The target is bacterioferritin from Methanosarcina, a member of the ferritin family of iron-storage proteins. The site spans the exposed faces of its helices and a long loop beside them.

Target sequence: MKGNEKMIEHLNARLAEELTAINQYFVHAEMCEDWNYKRLGEVVEKRAITEMKHAEKLIERILFLEGRPIVSNLNEITIGSFVPEMHENDRRAEEGAIKGYNESIRLASEIGDNDTKSLLESILKEETEHIDWIEAQLDQISHIGIQNYLAQQIYE

The starting design is a 64-residue helical minibinder: SSEEEDARDQAELARLAARLRRLERRLERSDDPEESAEIIEEIFETLMQYYAVQRRIVRRQRRQ

Structure prediction before any mutation:
């Protein structure tokens, strides 16, 4: 089915963000493992896998609309050197994704593309869960201190 | 040396980016869902390699 060109542009913009997030989160998960914060590493790795599933769904939708999936526009990842910086960088990535998904959902609604709107809404819900978890981590660090927080991250 | 490592890493980034562009074109031309799924897996593998090189560059810069 031939889709709206602006909708395809938006889907490719979301795809670029997802591909960036996949790699940022895998790098952060590897760093948590290197630091022996295995509990953190496992959660961050699972988040990266969820972003891979988002990218697959976006690619499939672009192809269905007879658009060209663009996977070669490579954005920079923002890597933290310590756990609080990791969480803040990931929080900003999720916040940017949420803003972008809301803009793309608005367009999907305006043009009457309800299947794209529904897909983007399902992804947005998962991105909201991601930022809620990250904000909870930052709150814990604030409330119990970084040393106590990290001590709880060593064991799965 | 640091300059030799940087040159090798930049060359590898260029090769991986070129591979991503080839995979992109293959995906666009694919009419077979099984083939498309295989190409998507290759894209993710290539992206992971690309960002691994990029991470190596960032680590080197932070140590300097």
């Amino acid at each position: 089915m031939k889709g709206n060109e602006k909708m395809i542009e938006h889907l490719n913009a979301r795809l670029a963000e997802e591909l960036t997030a996949i790699n940022q989160y895998f790098v952060h998960a590897e760093m948590c493992e290197d630091w022996n914060y295995k509990r953190l590493g496992e959660v961050v790795e699972k988040r990266a896998i969820t972003e891979m599933k988002h990218a697959e769904k976006l690619i499939e939708r672009i192809l269905f609309l007879e658009g060209r999936p663009i996977v070669s526009n490579l954005n920079e990842i923002t890597i933290g050197s310590f756990v609080p910086e990791m969480h803040e960088n990931d929080r900003r990535a999720e916040e940017g994704a949420i803003k972008g998904y809301n803009e793309s959902i608005r367009l999907a609604s305006e043009i009457g593309d309800n299947d794209t709107k529904s897909l983007l809404e399902s992804i947005l819900k998962e991105e909201t869960e991601h930022i809620d978890w990250i904000e909870a981590q930052l709150d814990q660090i604030s409330h119990i201190g970084i040393q106590n927080y990290l001590a709880q991250q060593i064991y799965e | 040396s640091s300059e030799e490592e940087d040159a090798r890493d930049q060359a590898e980034l260029a090769r991986l980016a070129a591979r991503l562009r080839r995979l992109e074109r293959r995906l666009e031309r694919s009419d077979d869902p099984e083939e498309s799924a295989e190409i998507i897996e290759e894209i993710f593998e290539t992206l992971m390699q690309y960002y691994a090189v990029q991470r190596r560059i960032v680590r080197r810069q932070r140590r300097q």

All structures and effects on binding described here are computational predictions, not measurements. Each variant is compared with its parent, the best design up to that point, and every mutation is in the binder.

The first variant changes Leu27 to Phe, at a position in the first helix that packs against target Leu63 and Pro69. The mutation is predicted to impair binding severely, and no reliable complex emerges. The rigid ring may be too large for a patch that accommodates leucine.

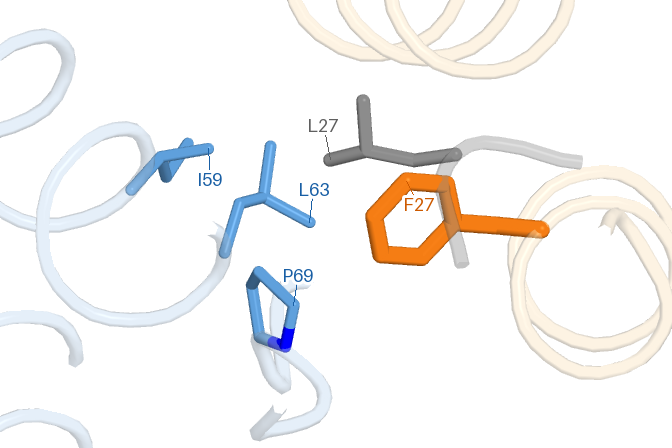
Leu27 to Phe near target Ile59, Leu63 and Pro69, with the old side chain gray, the new one orange and target residues blue. Dashes in these pictures mark polar contacts in a single prediction; the text counts only contacts that most of the models share.

Next, Glu24 goes to Arg. The glutamate forms a salt bridge with target Arg68, lies against Ile70 and Val71, and hydrogen bonds to Ser72. This variant is a far poorer predicted binder, with no dependable placement on the target. Arginine probably cannot replace glutamate as a hydrogen-bond acceptor, and it brings positive charge toward Arg68.

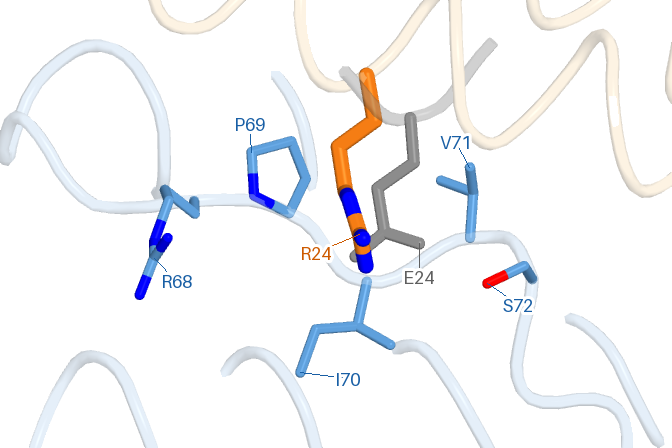
Glu24 to Arg beside the target loop from Arg68 to Ser72.

Another variant combines Leu20 to Tyr, Glu28 to Ala and Ile40 to Phe. The original residues contact target Leu74, Arg68 (through a salt bridge) and Ile59, respectively. Predicted binding is greatly reduced, and the binder's position becomes uncertain. Either new ring could crowd the interface, but the individual effects cannot be separated.

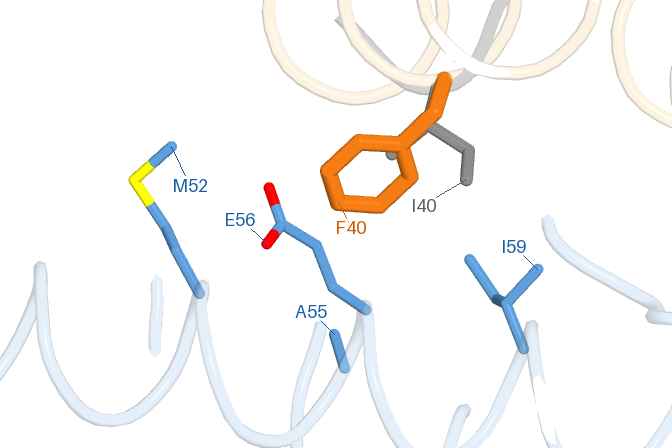
Ile40 to Phe, overlaid on the parent's pose, with target Met52, Ala55, Glu56 and Ile59.

In the second helix, Ile43 to Phe, Tyr50 to Met and Arg59 to Trp are made together. Ile43 rests on target Val71, Tyr50 rests on Leu74, and Arg59 pairs with Asp34. The set is expected to hurt badly, and it yields no credible docking. Altered packing against the loop and loss of the charge pair are both plausible causes.

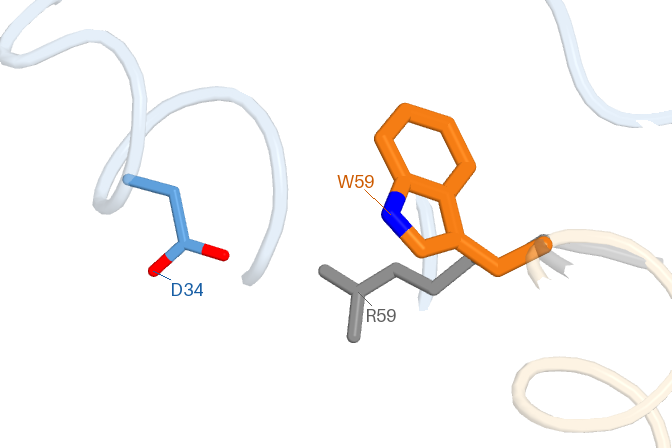
Arg59 to Trp, overlaid on the parent's pose, with target Asp34.

The following variant carries Glu24 to Trp, Leu47 to Met and Arg55 to Glu. Glu24 holds the target loop, Leu47 grazes target Leu19, Val71 and Leu74, and Arg55 lies across Val27 while forming a salt bridge with Glu30. Predicted binding falls steeply, leaving no trustworthy model of the complex. Tryptophan may disrupt the loop's hydrogen bonds, and Glu55 may repel target Glu30.

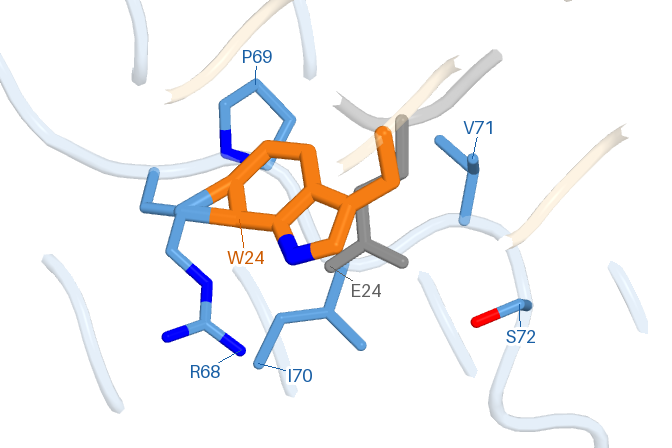
Glu24 to Trp with target Arg68, Pro69, Ile70, Val71 and Ser72.

Arg62 to Met alters a residue near the binder's C terminus that only brushes target Ile79, Gly80 and Ser81. This mutation is predicted to improve binding. Met62 packs against target Met31 and Ser81, suggesting that a flexible nonpolar chain settles here more readily than a charged one. The variant becomes the parent.

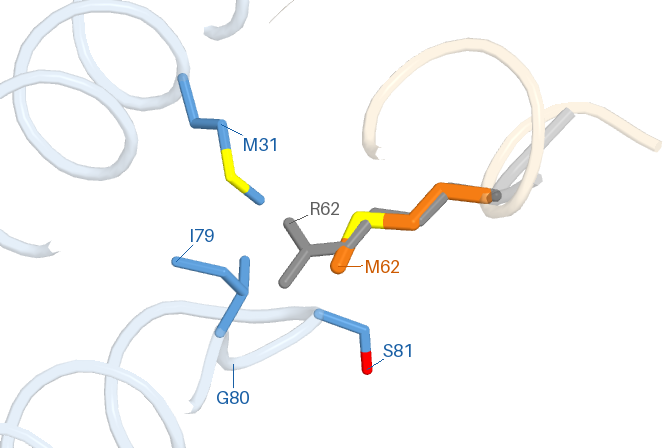
Arg62 to Met, with the earlier binder overlaid on the variant's pose, near target Met31, Ile79, Gly80 and Ser81.

Arg55 to Leu replaces the side chain that contacts target Val27 and pairs with Glu30. The result is a much better predicted binder. Leu55 packs on both residues without the salt bridge, so covering this surface with a compact hydrophobic group seems to be worth more than an exposed charge pair. Leu55 is carried forward with Met62.

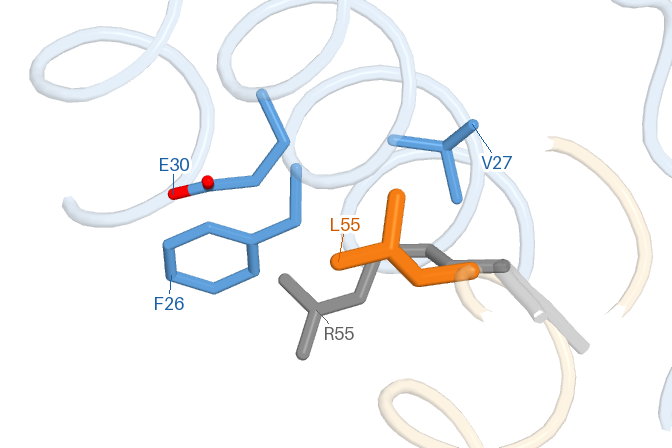
Arg55 to Leu with target Phe26, Val27 and Glu30.

Glu24 to Ser is then combined with Arg26 to Glu and Asp31 to Arg. In this parent, Glu24 pairs with target Arg68, packs on Ile70, and hydrogen bonds to Ser72 and the backbone of Val71 and Ser72; the other two residues make no lasting contact. Predicted binding is reduced. Ser24 bonds instead to the backbone of target Pro69, while Glu26 and Arg31 stay out of the interface, making the lost loop contacts the likeliest cause.

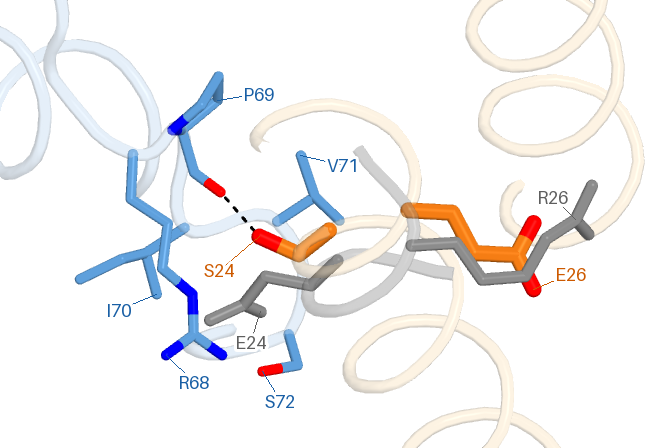
Glu24 to Ser and Arg26 to Glu, with target Arg68 through Ser72.

Glu24 to Ser alone tests the same loop contacts in isolation. It is predicted to impair binding strongly. Serine again bonds only to the target's Pro69 backbone, and binder Leu27 loses its packing on Pro69. The short side chain apparently cannot reproduce glutamate's hydrogen bonds. The contacts do not explain why the previous combination fares less badly.

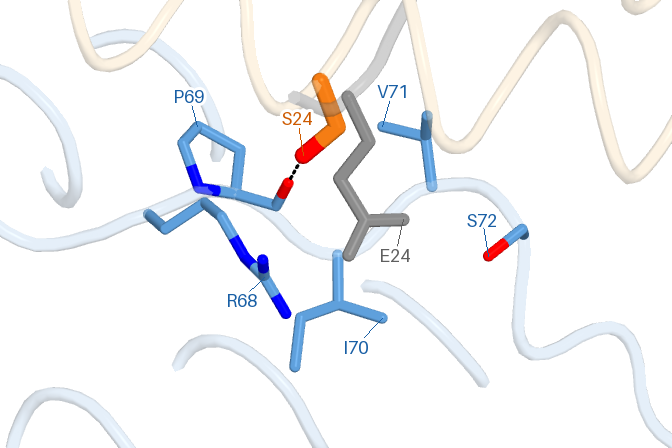
Glu24 to Ser beside target Arg68, Pro69, Ile70, Val71 and Ser72.

Glu28 to Gly removes a side chain that leans on target Arg68. Predicted binding is essentially unchanged, and the parent is retained. Gly28 scarcely reaches Arg68, and binder Glu24 loses its salt bridge to that residue while gaining packing on target Val71. This suggests that Glu24's hydrogen bonds matter more than its charge pair.

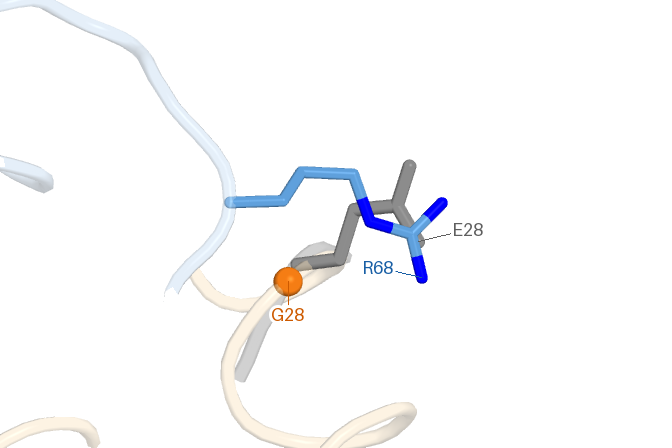
Glu28 to Gly with target Arg68.

Glu35 to Arg reverses a charge in the second helix, at a position with no persistent target contact. Predicted binding stays about level, and the mutation is not adopted. Arg35 also finds no partner, which probably accounts for the lack of effect.

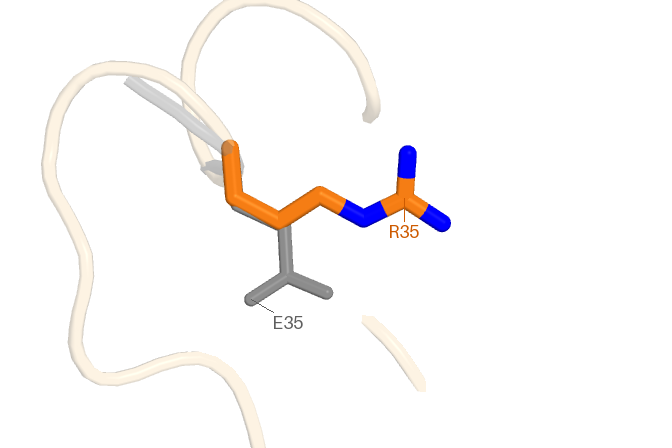
Glu35 to Arg, with no target residue near enough to be drawn.

The next variant combines Leu20 to Tyr, Gln54 to Lys and Leu55 to Arg. Leu20 here touches target Ser72, Gln54 touches Asn23, and Leu55 covers Val27 and Glu30. These mutations are expected to hurt greatly, and no convincing complex forms in the prediction. Undoing the favorable leucine at position 55 probably contributes, although the other changes may add to the loss.

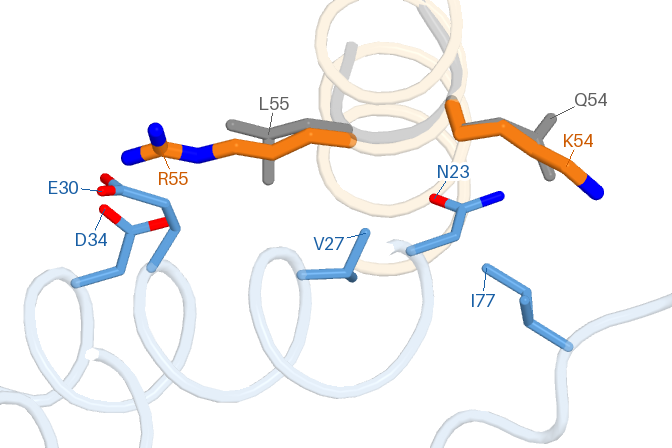
Leu55 to Arg and Gln54 to Lys, overlaid on the parent's pose, with target Asn23, Val27, Glu30, Asp34 and Ile77.

Glu28 to Gly is tried with Tyr51 to Thr and Gln54 to His. Glu28 contacts target Arg68 and Gln54 contacts Asn23, while Tyr51 hydrogen bonds to the Leu19 backbone and packs on Ile22, Asn23 and Phe26. Predicted binding is improved, and this variant becomes the parent. Thr51 hydrogen bonds to target Asn23 and touches Phe26, His54 packs on Ile77, and binder Leu47 now reaches target Ile22. The smaller threonine may let the helix seat more snugly. Since Gly28 alone is neutral, the gain probably involves position 51, 54 or both.

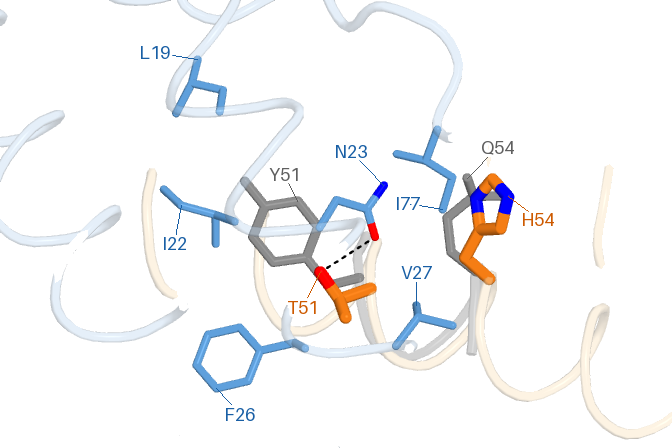
Tyr51 to Thr and Gln54 to His with target Leu19, Ile22, Asn23, Phe26, Val27 and Ile77.

A further variant carries Arg21 to Lys, Leu27 to Gln and Tyr50 to Phe. Arg21 lies against target Ser72, Leu27 against Leu63 and Pro69, and Tyr50 against Asn23 and Leu74. It is a poorer predicted binder. The new residues keep these partners, except that Phe50 no longer reaches Asn23. That loss, or the placement of a polar amide on a hydrophobic patch, could be responsible.

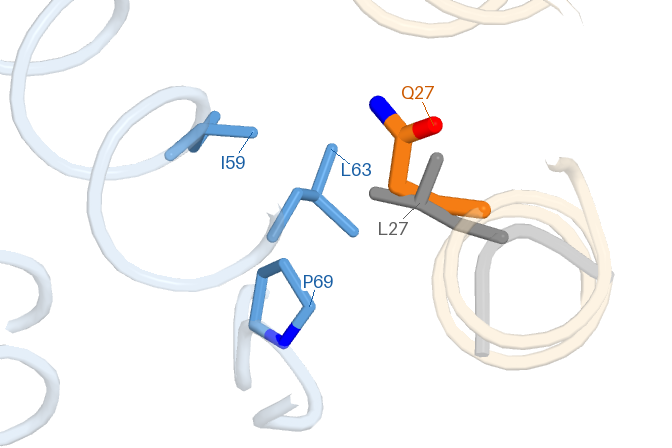
Leu27 to Gln with target Ile59, Leu63 and Pro69.

Arg21 to Asp, Glu24 to Ser and Arg25 to Asp are introduced together. Arg21 touches target Ser72, Glu24 packs and hydrogen bonds along Ile70 to Ser72, and Arg25 has no stable partner. Predicted binding is about the same, so the parent stands. Both aspartates form salt bridges with target Arg68, Asp21 hydrogen bonds to Ser72, and Ser24 bonds to the backbone of Pro69 and Val71. In this background, the neighboring acids appear to compensate for the missing glutamate.

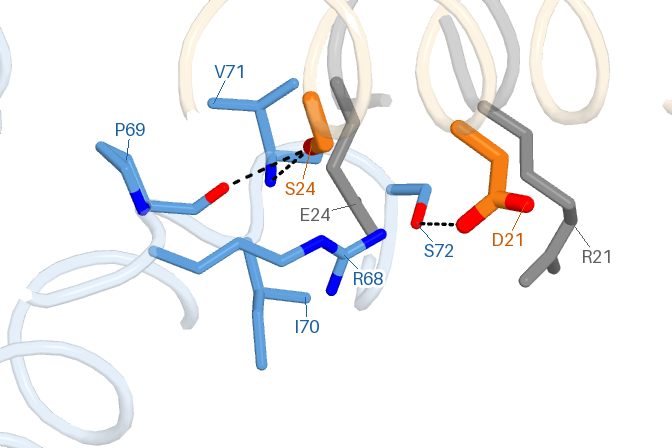
Glu24 to Ser and Arg21 to Asp with target Arg68 through Ser72.

Leu20 to Ile, Ile40 to Lys and Phe44 to Ile alter residues that pack, in turn, on target Ser72 and Leu74, on Ile59, and on Met52, Ala55 and Glu56. The combination is predicted to impair binding sharply. Ile20 trades target Leu74 for Val71, Lys40 keeps Ile59 and adds a salt bridge to Glu60, and Ile44 only skims Met52 and Glu56. The new charge pair seems unable to offset weaker packing, most visibly the loss of the phenyl ring, though no mutation is isolated.

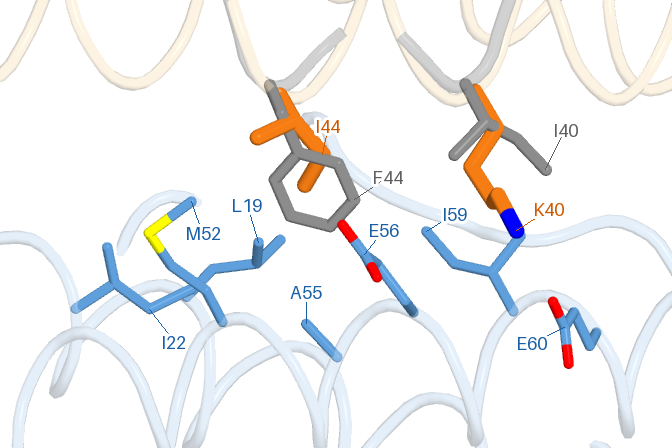
Phe44 to Ile and Ile40 to Lys with target Leu19, Ile22, Met52, Ala55, Glu56, Ile59 and Glu60.

Arg25 to Asp is made alone, at a position lacking steady contact with the target. Predicted binding shows no appreciable change, and the mutation is not kept. Asp25 makes only glancing contact with target Arg68, so its earlier salt bridge seems to depend on the accompanying mutations.

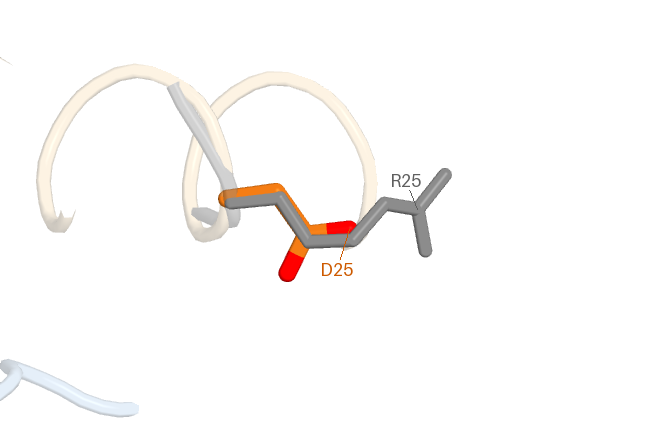
Arg25 to Asp, with no target residue close enough to be shown.

The best design overall carries Glu28 to Gly, Tyr51 to Thr, Gln54 to His, Arg55 to Leu and Arg62 to Met. It is a far better predicted binder than the starting design, and its interface is modelled with confidence.

Final sequence: SSEEEDARDQAELARLAARLRRLERRLGRSDDPEESAEIIEEIFETLMQYTAVHLRIVRRQMRQ

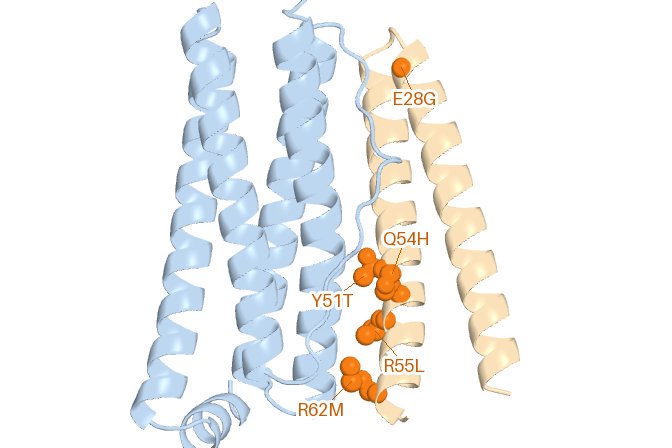
The final complex, with the target pale blue, the binder pale orange and side chains that differ from the start as orange spheres.

The predictions favor a largely hydrophobic interface with a polar anchor on the target loop. The clearest gains come from nonpolar residues in place of arginine: binder Leu55 over target Val27 and Glu30, and Met62 near Ser81. Binder Thr51 and His54 are favored as a pair, offering a small hydrogen-bonding group to target Asn23 and a ring to Ile77. The anchor is binder Glu24, which hydrogen bonds to target Val71 and Ser72; serine is tolerated there only in the variant with aspartates at 21 and 25.

The predictions also favor retaining binder Leu27 on target Leu63 and Pro69 and, on evidence from combined mutations, Leu20, Ile40, Ile43, Phe44, Tyr50 and the salt bridge from binder Arg59 to target Asp34. Binder positions 25, 28 and 35 tolerate the substitutions tried. The changes to avoid are an aromatic ring at 27, a basic or bulky residue at 24, a charge at 55, and probably any exchange of close hydrophobic packing for an extra salt bridge.